# Nanobody substitutions against a MerR family regulator

The target was a MerR family transcriptional regulator from Bacillales.

Target sequence: MSYTVKDISTKTGVTAHTLRFYEKQGVLPYAERTKNGIRMYDESSIEWIETILALRSTGIPLADLKHYVDLYKEGDSTLQQRKEIMNNHKVKVEEQILQLIKTLGRINYKMALYDVQLEELERSNCTL

Starting nanobody, numbered sequentially like the target: QWQLVESGGGLVQAGGSLRLSCTASGFSFRFFKVGWYRQTAGNEREWVAFIMPFGKTDYADSVKGRFTISRDNAKNTVYLQMNSLKPEDTAVYYCAARPDGPFSISPSTKYYWGQGTPVTVSS

In silico complex, binder last:
């Protein structure tokens, strides 16, 4: 299945300009062209695009993504280096998850306090 | 439905040449590692050559210097140019492919196979 740049932009919310910028920075593949010159991405390119966008949304630097892609193009000799790049970002994402869990804990504690306060208010207002 | 379709096999005299083609339908080869394997009756499949998505190639020692693998992503096709053919090159040749994109999550150890194209090299 093939997708136009507009299709990708609609699906991901990322502008066509941003997709072209990522192509020029070497972190996305260039689109293929039809006989009529229309830029198309295939299904195999979609997984690449979506993964880059996900990694960017969690703060991976463009320089690290470009380095990863360059290593990939060199073939299997760079597998260990590519694993290290991903592991470094994994640690950073794990730290983000931990902070979100702590925030949720504070929210849950406040919810429990409100439940108690509401029950106390109900008892004080009950005259029947 | 996706498929791998080999073509270009046949009968050729020793010293001759053949060009095998492997064309994907239903999906793009662009980020696939593609290889050629061959098999004679009663033996295990033997690796012949592979080509990576961005063009790096490798060959079995028995064919190095005689066979050339290439890809044409616009035609969604991988070629095996077989020169200086010998009777021991007689086999059924199989195209095999697996995803090898930088972010592929498919199991990378399994190849998807074509049906094979027979090659016979006569003395």
């Amino acid at each position: 299945m093939s997708y136009t740049v507009k299709d990708i932009s609609t699906k991901t919310g990322v502008t066509a300009h941003t997709l072209r910028f990522y192509e020029k920075q070497g972190v996305l593949p260039y689109a293929e062209r039809t006989k009529n010159g229309i830029r198309m991405y295939d299904e195999s390119s979609i997984e690449w695009i979506e993964t880059i966008l996900a990694l960017r949304s969690t703060g991976i630097p463009l320089a690290d993504l470009k380095h990863y892609v360059d290593l990939y193009k060199e073939g299997d000799s760079t597998l260990q280096q590519r694993k290290e790049i991903m592991n470094n970002h994994k640690v950073k994402v794990e730290e983000q998850i931990l902070q979100l869990i702590k925030t949720l804990g504070r929210i849950n504690y406040k919810m429990a306090l409100y439940d108690v306060q509401l029950e106390e208010l109900e008892r004080s207002n009950c005259t029947l | 439905q996706w498929q791998l379709v080999e073509s270009g096999g046949g009968l050729v005299q020793a010293g001759g040449s053949l060009r095998l083609s492997c064309t994907a339908s239903g999906f793009s080869f662009r980020f696939f590692k593609v290889g050629w394997y061959r098999q004679t009756a009663g033996n295990e499949r033997e690796w012949v050559a592979f080509i990576m998505p961005f063009g790096k190639t490798d060959y079995a020692d028995s064919v190095k210097g005689r066979f050339t693998i290439s890809r044409d992503n616009a035609k969604n096709t991988v070629y095996l140019q077989m020169n200086s053919l010998k009777p021991e090159d007689t086999a059924v040749y199989y195209c095999a492919a697996r995803p090898d994109g930088p972010f592929s999550i498919s199991p990378s150890t399994k190849y998807y196979w074509g049906q094979g194209t027979p090659v016979t090299v006569s003395s």

All structures and binding effects described here were computed, not measured.

## 1. S28T+F31M+P102S+F103D

Binder Ser28 hydrogen-bonded to target Asp42, while Phe31, Pro102 and Phe103 surrounded target Trp48. Replacing all four was expected to hurt greatly. No reliable pose emerged. Putting aspartate into a largely nonpolar patch may have been costly, though the substitutions were not separated.

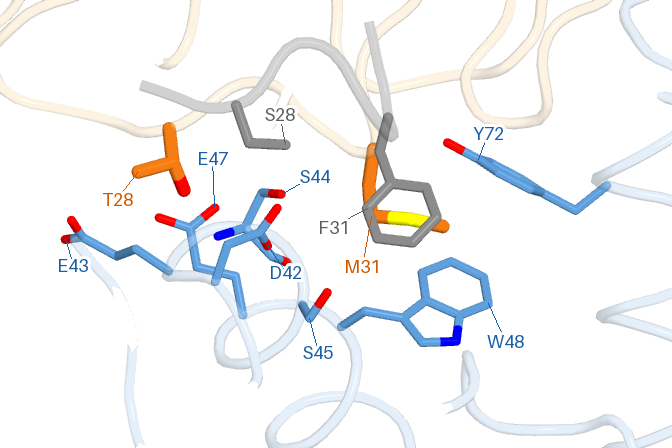
F31M and S28T near target Asp42, Ser44 and Trp48, with old side chains gray, new ones orange and target residues blue. Here and below, any dashes link polar atoms that lie close in one sampled model; some don't hold up in repeat predictions, and the text doesn't count them.

## 2. M52D+F54A+P102I+F103L

Binder Met52 grazed target Asp76, Phe54 and Pro102 lay against target Trp48 and Tyr72, and Phe103 reached target Ile52 and Tyr68. These substitutions were expected to hurt badly. The mutant could not be placed with confidence, perhaps because two aromatic rings and a loop-stiffening proline disappeared together.

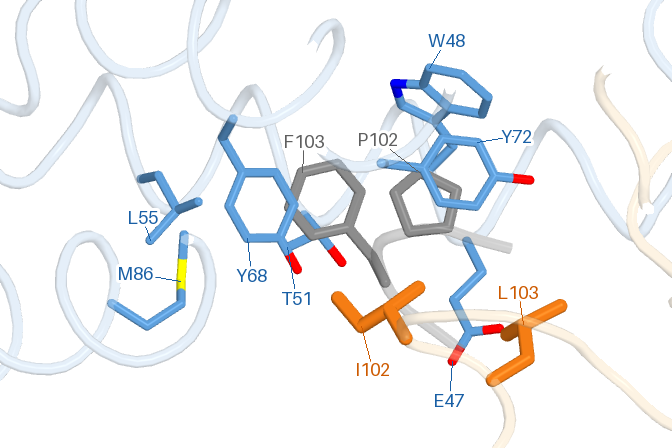
F103L and P102I, overlaid on the earlier pose, near target Trp48, Tyr68 and Tyr72.

## 3. F31W+F54L+G101S+S104R

Both binder phenylalanines touched target Trp48, while Gly101 and Ser104 only brushed the target. The mutant was expected to make little difference, so the baseline stayed. Trp31 hydrogen-bonded to target Ser45, and Leu54 kept target Tyr72 and Lys73, suggesting that both sites accepted other hydrophobic shapes.

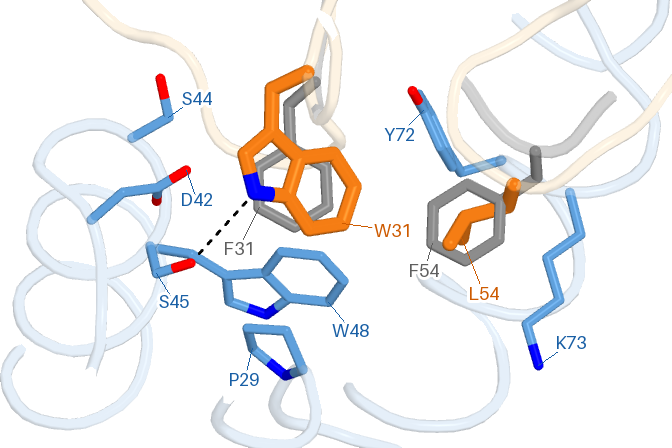
F31W and F54L near target Ser45, Trp48, Tyr72 and Lys73.

## 4. K33R

Lys33 in the binder's CDR1 scarcely reached target Asp76. Arginine was expected to help, and it entered the baseline. Arg33 formed a salt bridge with that aspartate, probably thanks to its longer reach and broad guanidinium group. Binder Met52 and Pro53 also settled against target Gly75 and Tyr72, respectively.

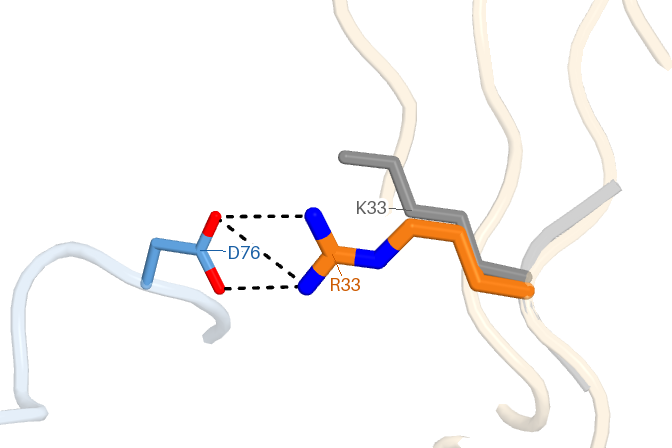
K33R beside target Asp76.

## 5. M52G+S104L+S106R+T109L

Binder Met52 rested on target Gly75, whereas the three CDR3 residues made little or no contact. The combination was expected to hurt. Gly52 lost touch with the target, which apparently outweighed new hydrogen bonds from CDR3 to target Glu47 and Tyr72.

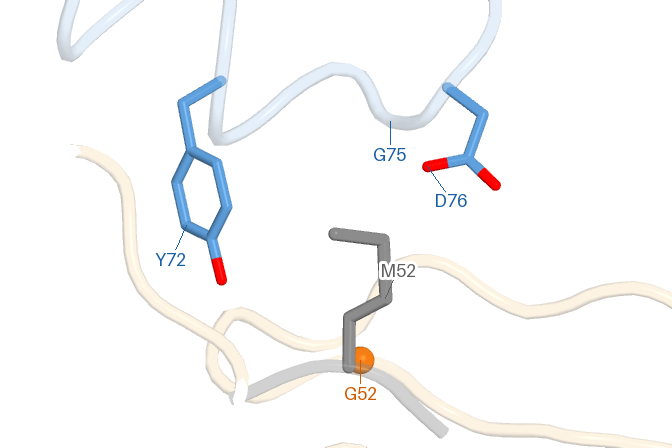
M52G near target Tyr72, Gly75 and Asp76.

## 6. R33G+G101R+F103M+S104D

Binder Arg33 paired with target Asp76, and Phe103 nestled among target Trp48, Thr51, Ile52 and Tyr68. The other two made only glancing contacts. Changing all four was expected to hurt severely. No dependable pose remained, plausibly because the salt bridge and an aromatic anchor were both removed.

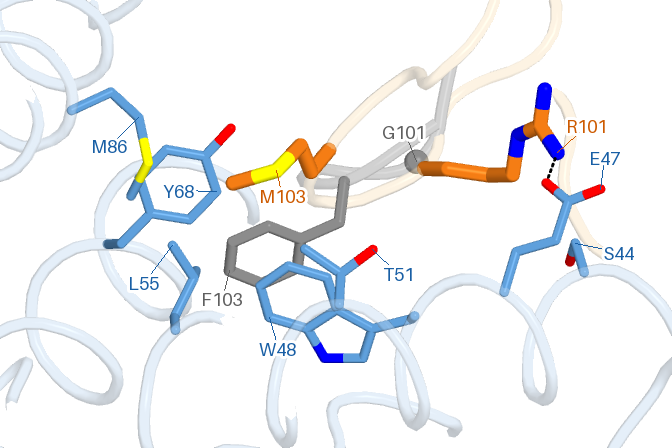
F103M and G101R near target Trp48, Thr51 and Tyr68.

## 7. M52G

This mutant removed only the binder methionine lying against target Gly75. It was expected to hurt greatly. Gly52 made no lasting contact, and a new salt bridge from binder Arg30 to target Asp42 did not compensate. Methionine probably filled space beside the target loop, and glycine may also have loosened CDR2. The accompanying substitutions in mutant 5 seemed to have softened this loss.

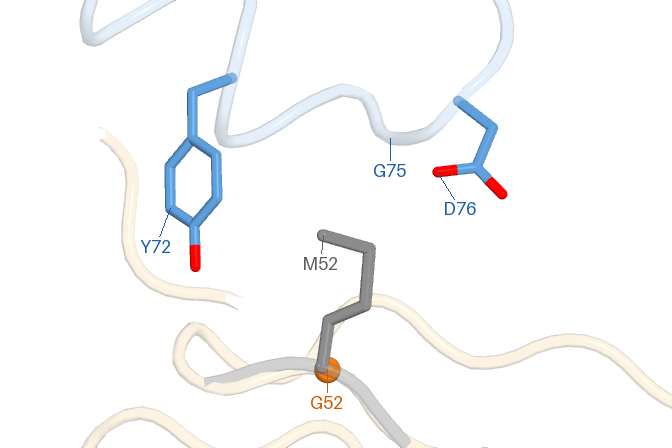
M52G beside target Gly75, Tyr72 and Asp76.

## 8. S28K+R30Y+F31N+F54L

Binder Ser28 grazed target Asp42, Arg30 formed a salt bridge with target Glu32, and Phe31 covered target Pro29, Ser44, Ser45 and Trp48. Binder Phe54 met target Trp48, Tyr72 and Lys73. Together the substitutions were expected to help, and all four were carried forward.

Lys28 took over the salt bridge, while binder Tyr30 lay across target Tyr30, Glu32 and Asp42. Asn31 hydrogen-bonded to both target serines, and Leu54 kept its predecessor's partners. A small amide likely suited those hydroxyls better than a phenyl ring had.

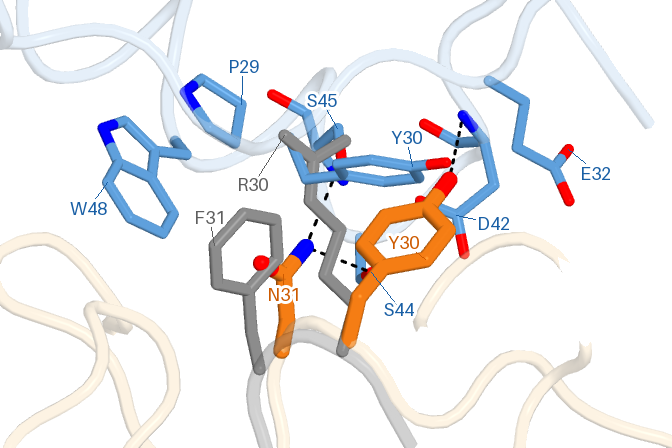
R30Y and F31N near target Tyr30, Glu32, Ser44 and Ser45.

## 9. N31F

Binder Asn31, bonded to target Ser44 and Ser45, was returned to phenylalanine. This reversion alone was expected to hurt greatly. The ring touched more target residues but could not make those hydrogen bonds, and binder Tyr30 and Asn73 both lost contact with target Tyr30. Polar matching appeared to matter more here than coverage.

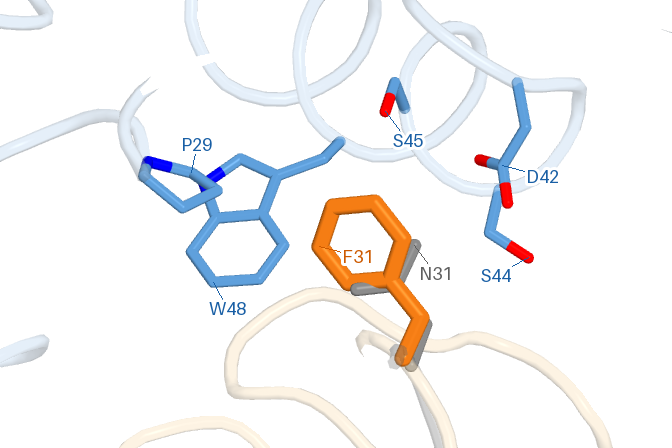
N31F near target Pro29, Ser44, Ser45 and Trp48.

## 10. K28S+Y30R+N31F

Binder Lys28, Tyr30 and Asn31 spanned the target surface from Glu32 to Ser45. Restoring the starting residues was expected to hurt. Arg30 regained its salt bridge to target Glu32, but the bonds to the serines vanished. Since Leu54 remained, the CDR1 substitutions probably explained the gain in mutant 8.

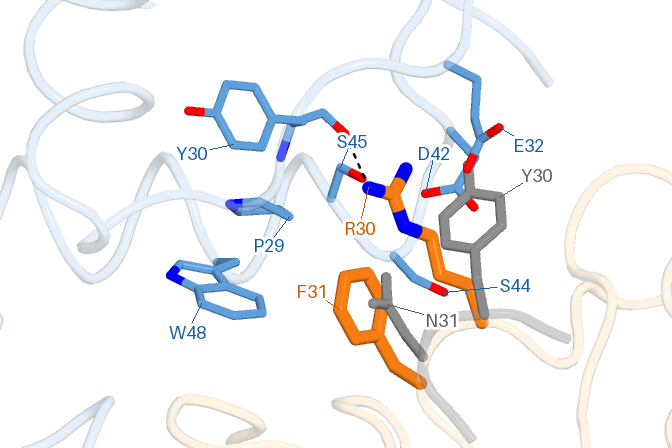
Y30R and N31F near target Glu32, Ser44 and Ser45.

## 11. G101K+P102T+I105G+S106K

In CDR3, Gly101 and Pro102 made backbone hydrogen bonds with target Tyr72 and Tyr68, while Ile105 and Ser106 engaged target Glu47. Replacing them was expected to hurt badly. The mutant had no convincing pose, possibly because the loop depended on glycine and proline for its shape.

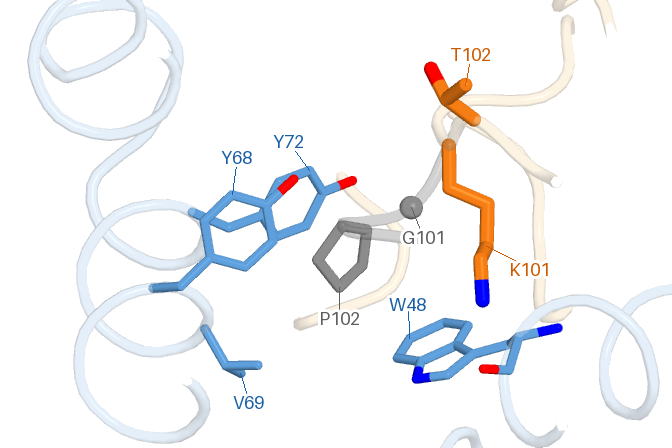
P102T and G101K, overlaid on the earlier pose, near target Trp48, Tyr68 and Tyr72.

## 12. Y30R

Binder Tyr30 touched target Tyr30, Glu32 and Asp42, and hydrogen-bonded to the aspartate's backbone. Arginine was expected to hurt. It retained only target Tyr30, and binder Lys28 lost its salt bridge. In this background, the ring may have helped position its neighbors.

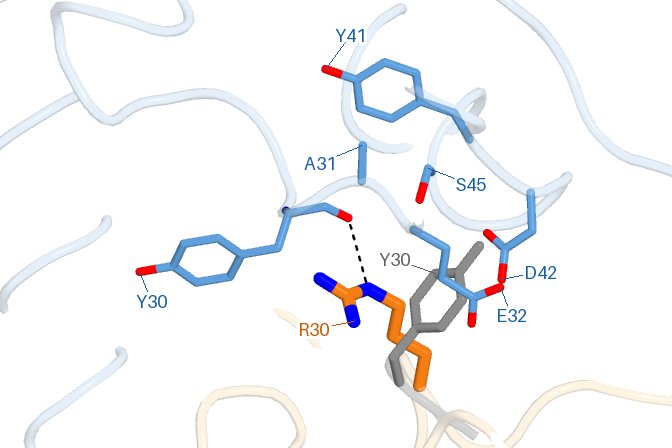
Y30R near target Tyr30, Glu32 and Asp42.

## 13. Y30R+L54F+S104P

Here the same tyrosine was replaced along with binder Leu54, which touched target Trp48, Tyr72 and Lys73, and Ser104, which skimmed target Glu47. The trio was expected to help and became the baseline.

Phe54 added target Tyr30 to the leucine's contacts, and Arg30 lay against target Tyr30 and Glu32. Binder Asn31 traded its hydrogen bond with target Ser44 for one to the backbone of target Tyr30. Pro104 made no stable contact but may have stiffened CDR3. Because Y30R alone was unfavorable, the gain presumably required L54F, S104P or both.

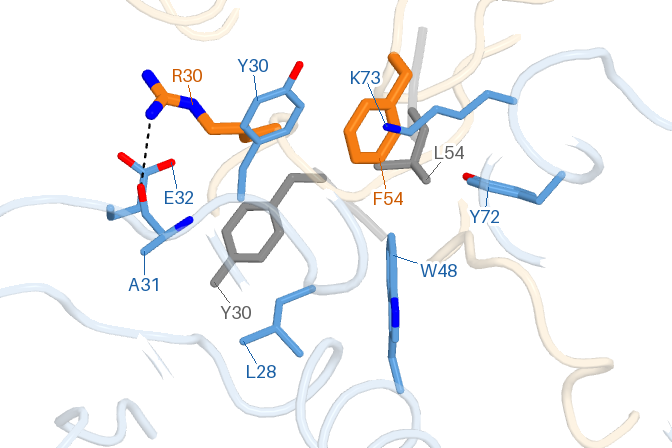
L54F and Y30R near target Tyr30, Glu32, Trp48 and Tyr72.

## 14. K28N+F54M+P102F

Binder Lys28 touched target Glu32, Phe54 met three target aromatics, and Pro102 fitted among target Trp48, Tyr68, Val69 and Tyr72. These substitutions were expected to hurt severely. No trustworthy pose was found. Phenylalanine may have been too bulky for the proline's niche, though it was not tested alone.

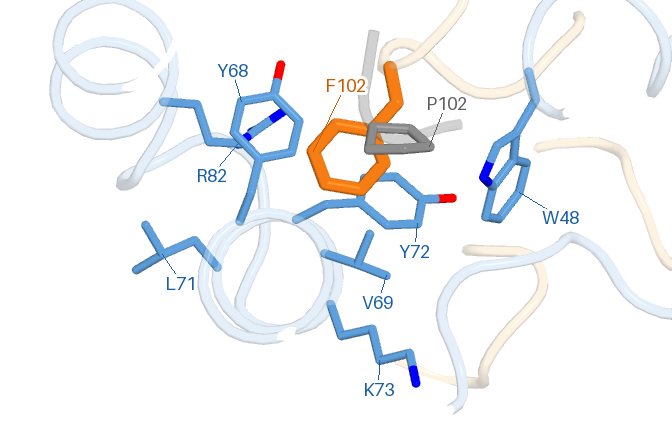
P102F, overlaid on the earlier pose, among target Trp48, Tyr68, Val69 and Tyr72.

## 15. F54Y

This substitution added a hydroxyl to binder Phe54, which contacted target Tyr30, Trp48, Tyr72 and Lys73. It was expected neither to help nor to hurt, and phenylalanine stayed. Tyr54 kept only the last two partners, so the contacts did not readily explain the even result.

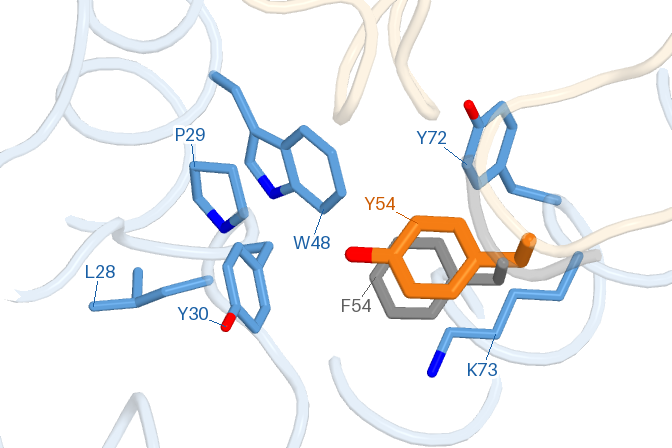
F54Y near target Tyr30, Trp48, Tyr72 and Lys73.

## 16. K28S+N31S+F32Y+R33G

These four CDR1 residues engaged target Glu32, Ser45, Ser44 and Asp76, respectively. Exchanging them was expected to hurt greatly. The pose shifted, and of the four only Ser31 still brushed the target. Losing the asparagine's hydrogen bonds together with the arginine's salt bridge was a likely cause.

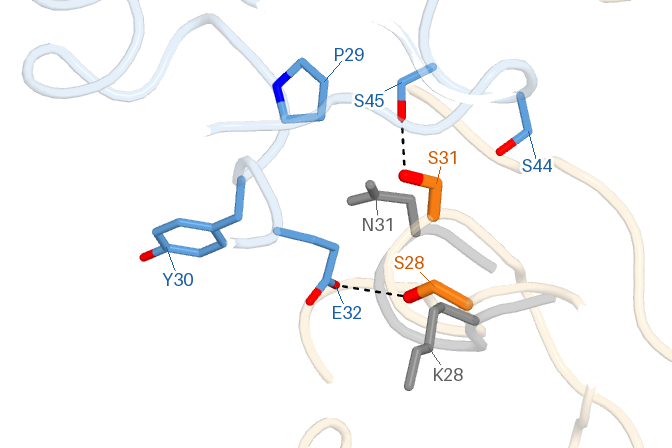
N31S and K28S near target Glu32, Ser44 and Ser45.

## 17. F32W+M52L+P104G+T109N

Binder Phe32 rested on target Ser44 and Met52 on target Tyr72 and Gly75, while Pro104 and Thr109 had no persistent partners. The set was expected to hurt badly. Trp32 lost contact, Leu52 hardly reached target Gly75, and binder Pro102 lost its backbone bond to target Arg82. Poorer side-chain fit and a floppier CDR3 could both have contributed.

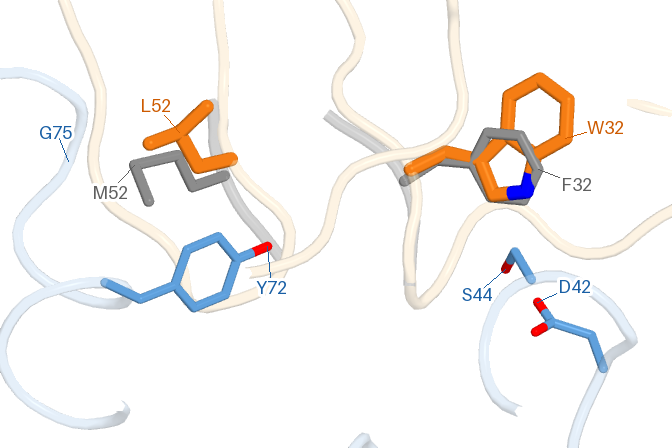
M52L and F32W near target Ser44, Tyr72 and Gly75.

## What the predictions favored

The best design was mutant 13, which differed from the start by S28K+F31N+K33R+S104P and was predicted to bind far better.

Final sequence: QWQLVESGGGLVQAGGSLRLSCTASGFKFRNFRVGWYRQTAGNEREWVAFIMPFGKTDYADSVKGRFTISRDNAKNTVYLQMNSLKPEDTAVYYCAARPDGPFPISPSTKYYWGQGTPVTVSS

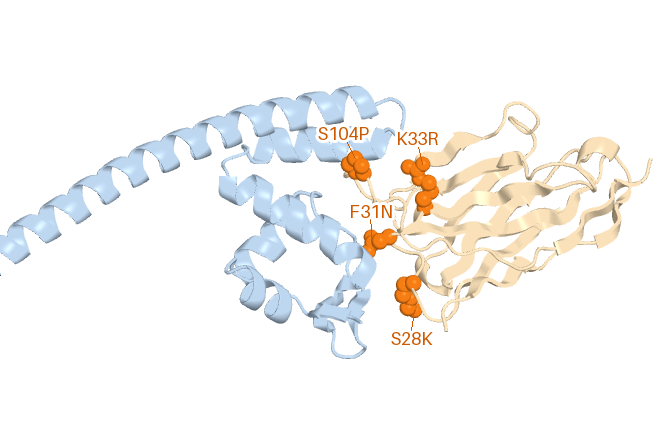
The final complex, with the target pale blue, the binder pale orange and side chains that differ from the start as orange spheres.

The predictions favored a hydrophobic center, with binder Pro102, Phe103 and Phe54 gathered around target Trp48, Tyr68 and Tyr72. Every mutant that replaced the compact Pro102 or aromatic Phe103 lacked a reliable pose, although neither was changed alone. Position 54 was more forgiving, accepting tyrosine and, in combinations, leucine.

Around that center, the clearest preferences in the binder were Asn31 for hydrogen bonding near target Ser45, Arg33 for reaching target Asp76, and the long, flexible Met52 beside target Gly75. Lys28 and Pro104 were supported only in combination, and the choice between tyrosine and arginine at binder position 30 seemed to depend on context. The predictions argued against returning phenylalanine to position 31, trimming positions 33 or 52 to glycine, and rebuilding the CDR3 tip around 102 and 103.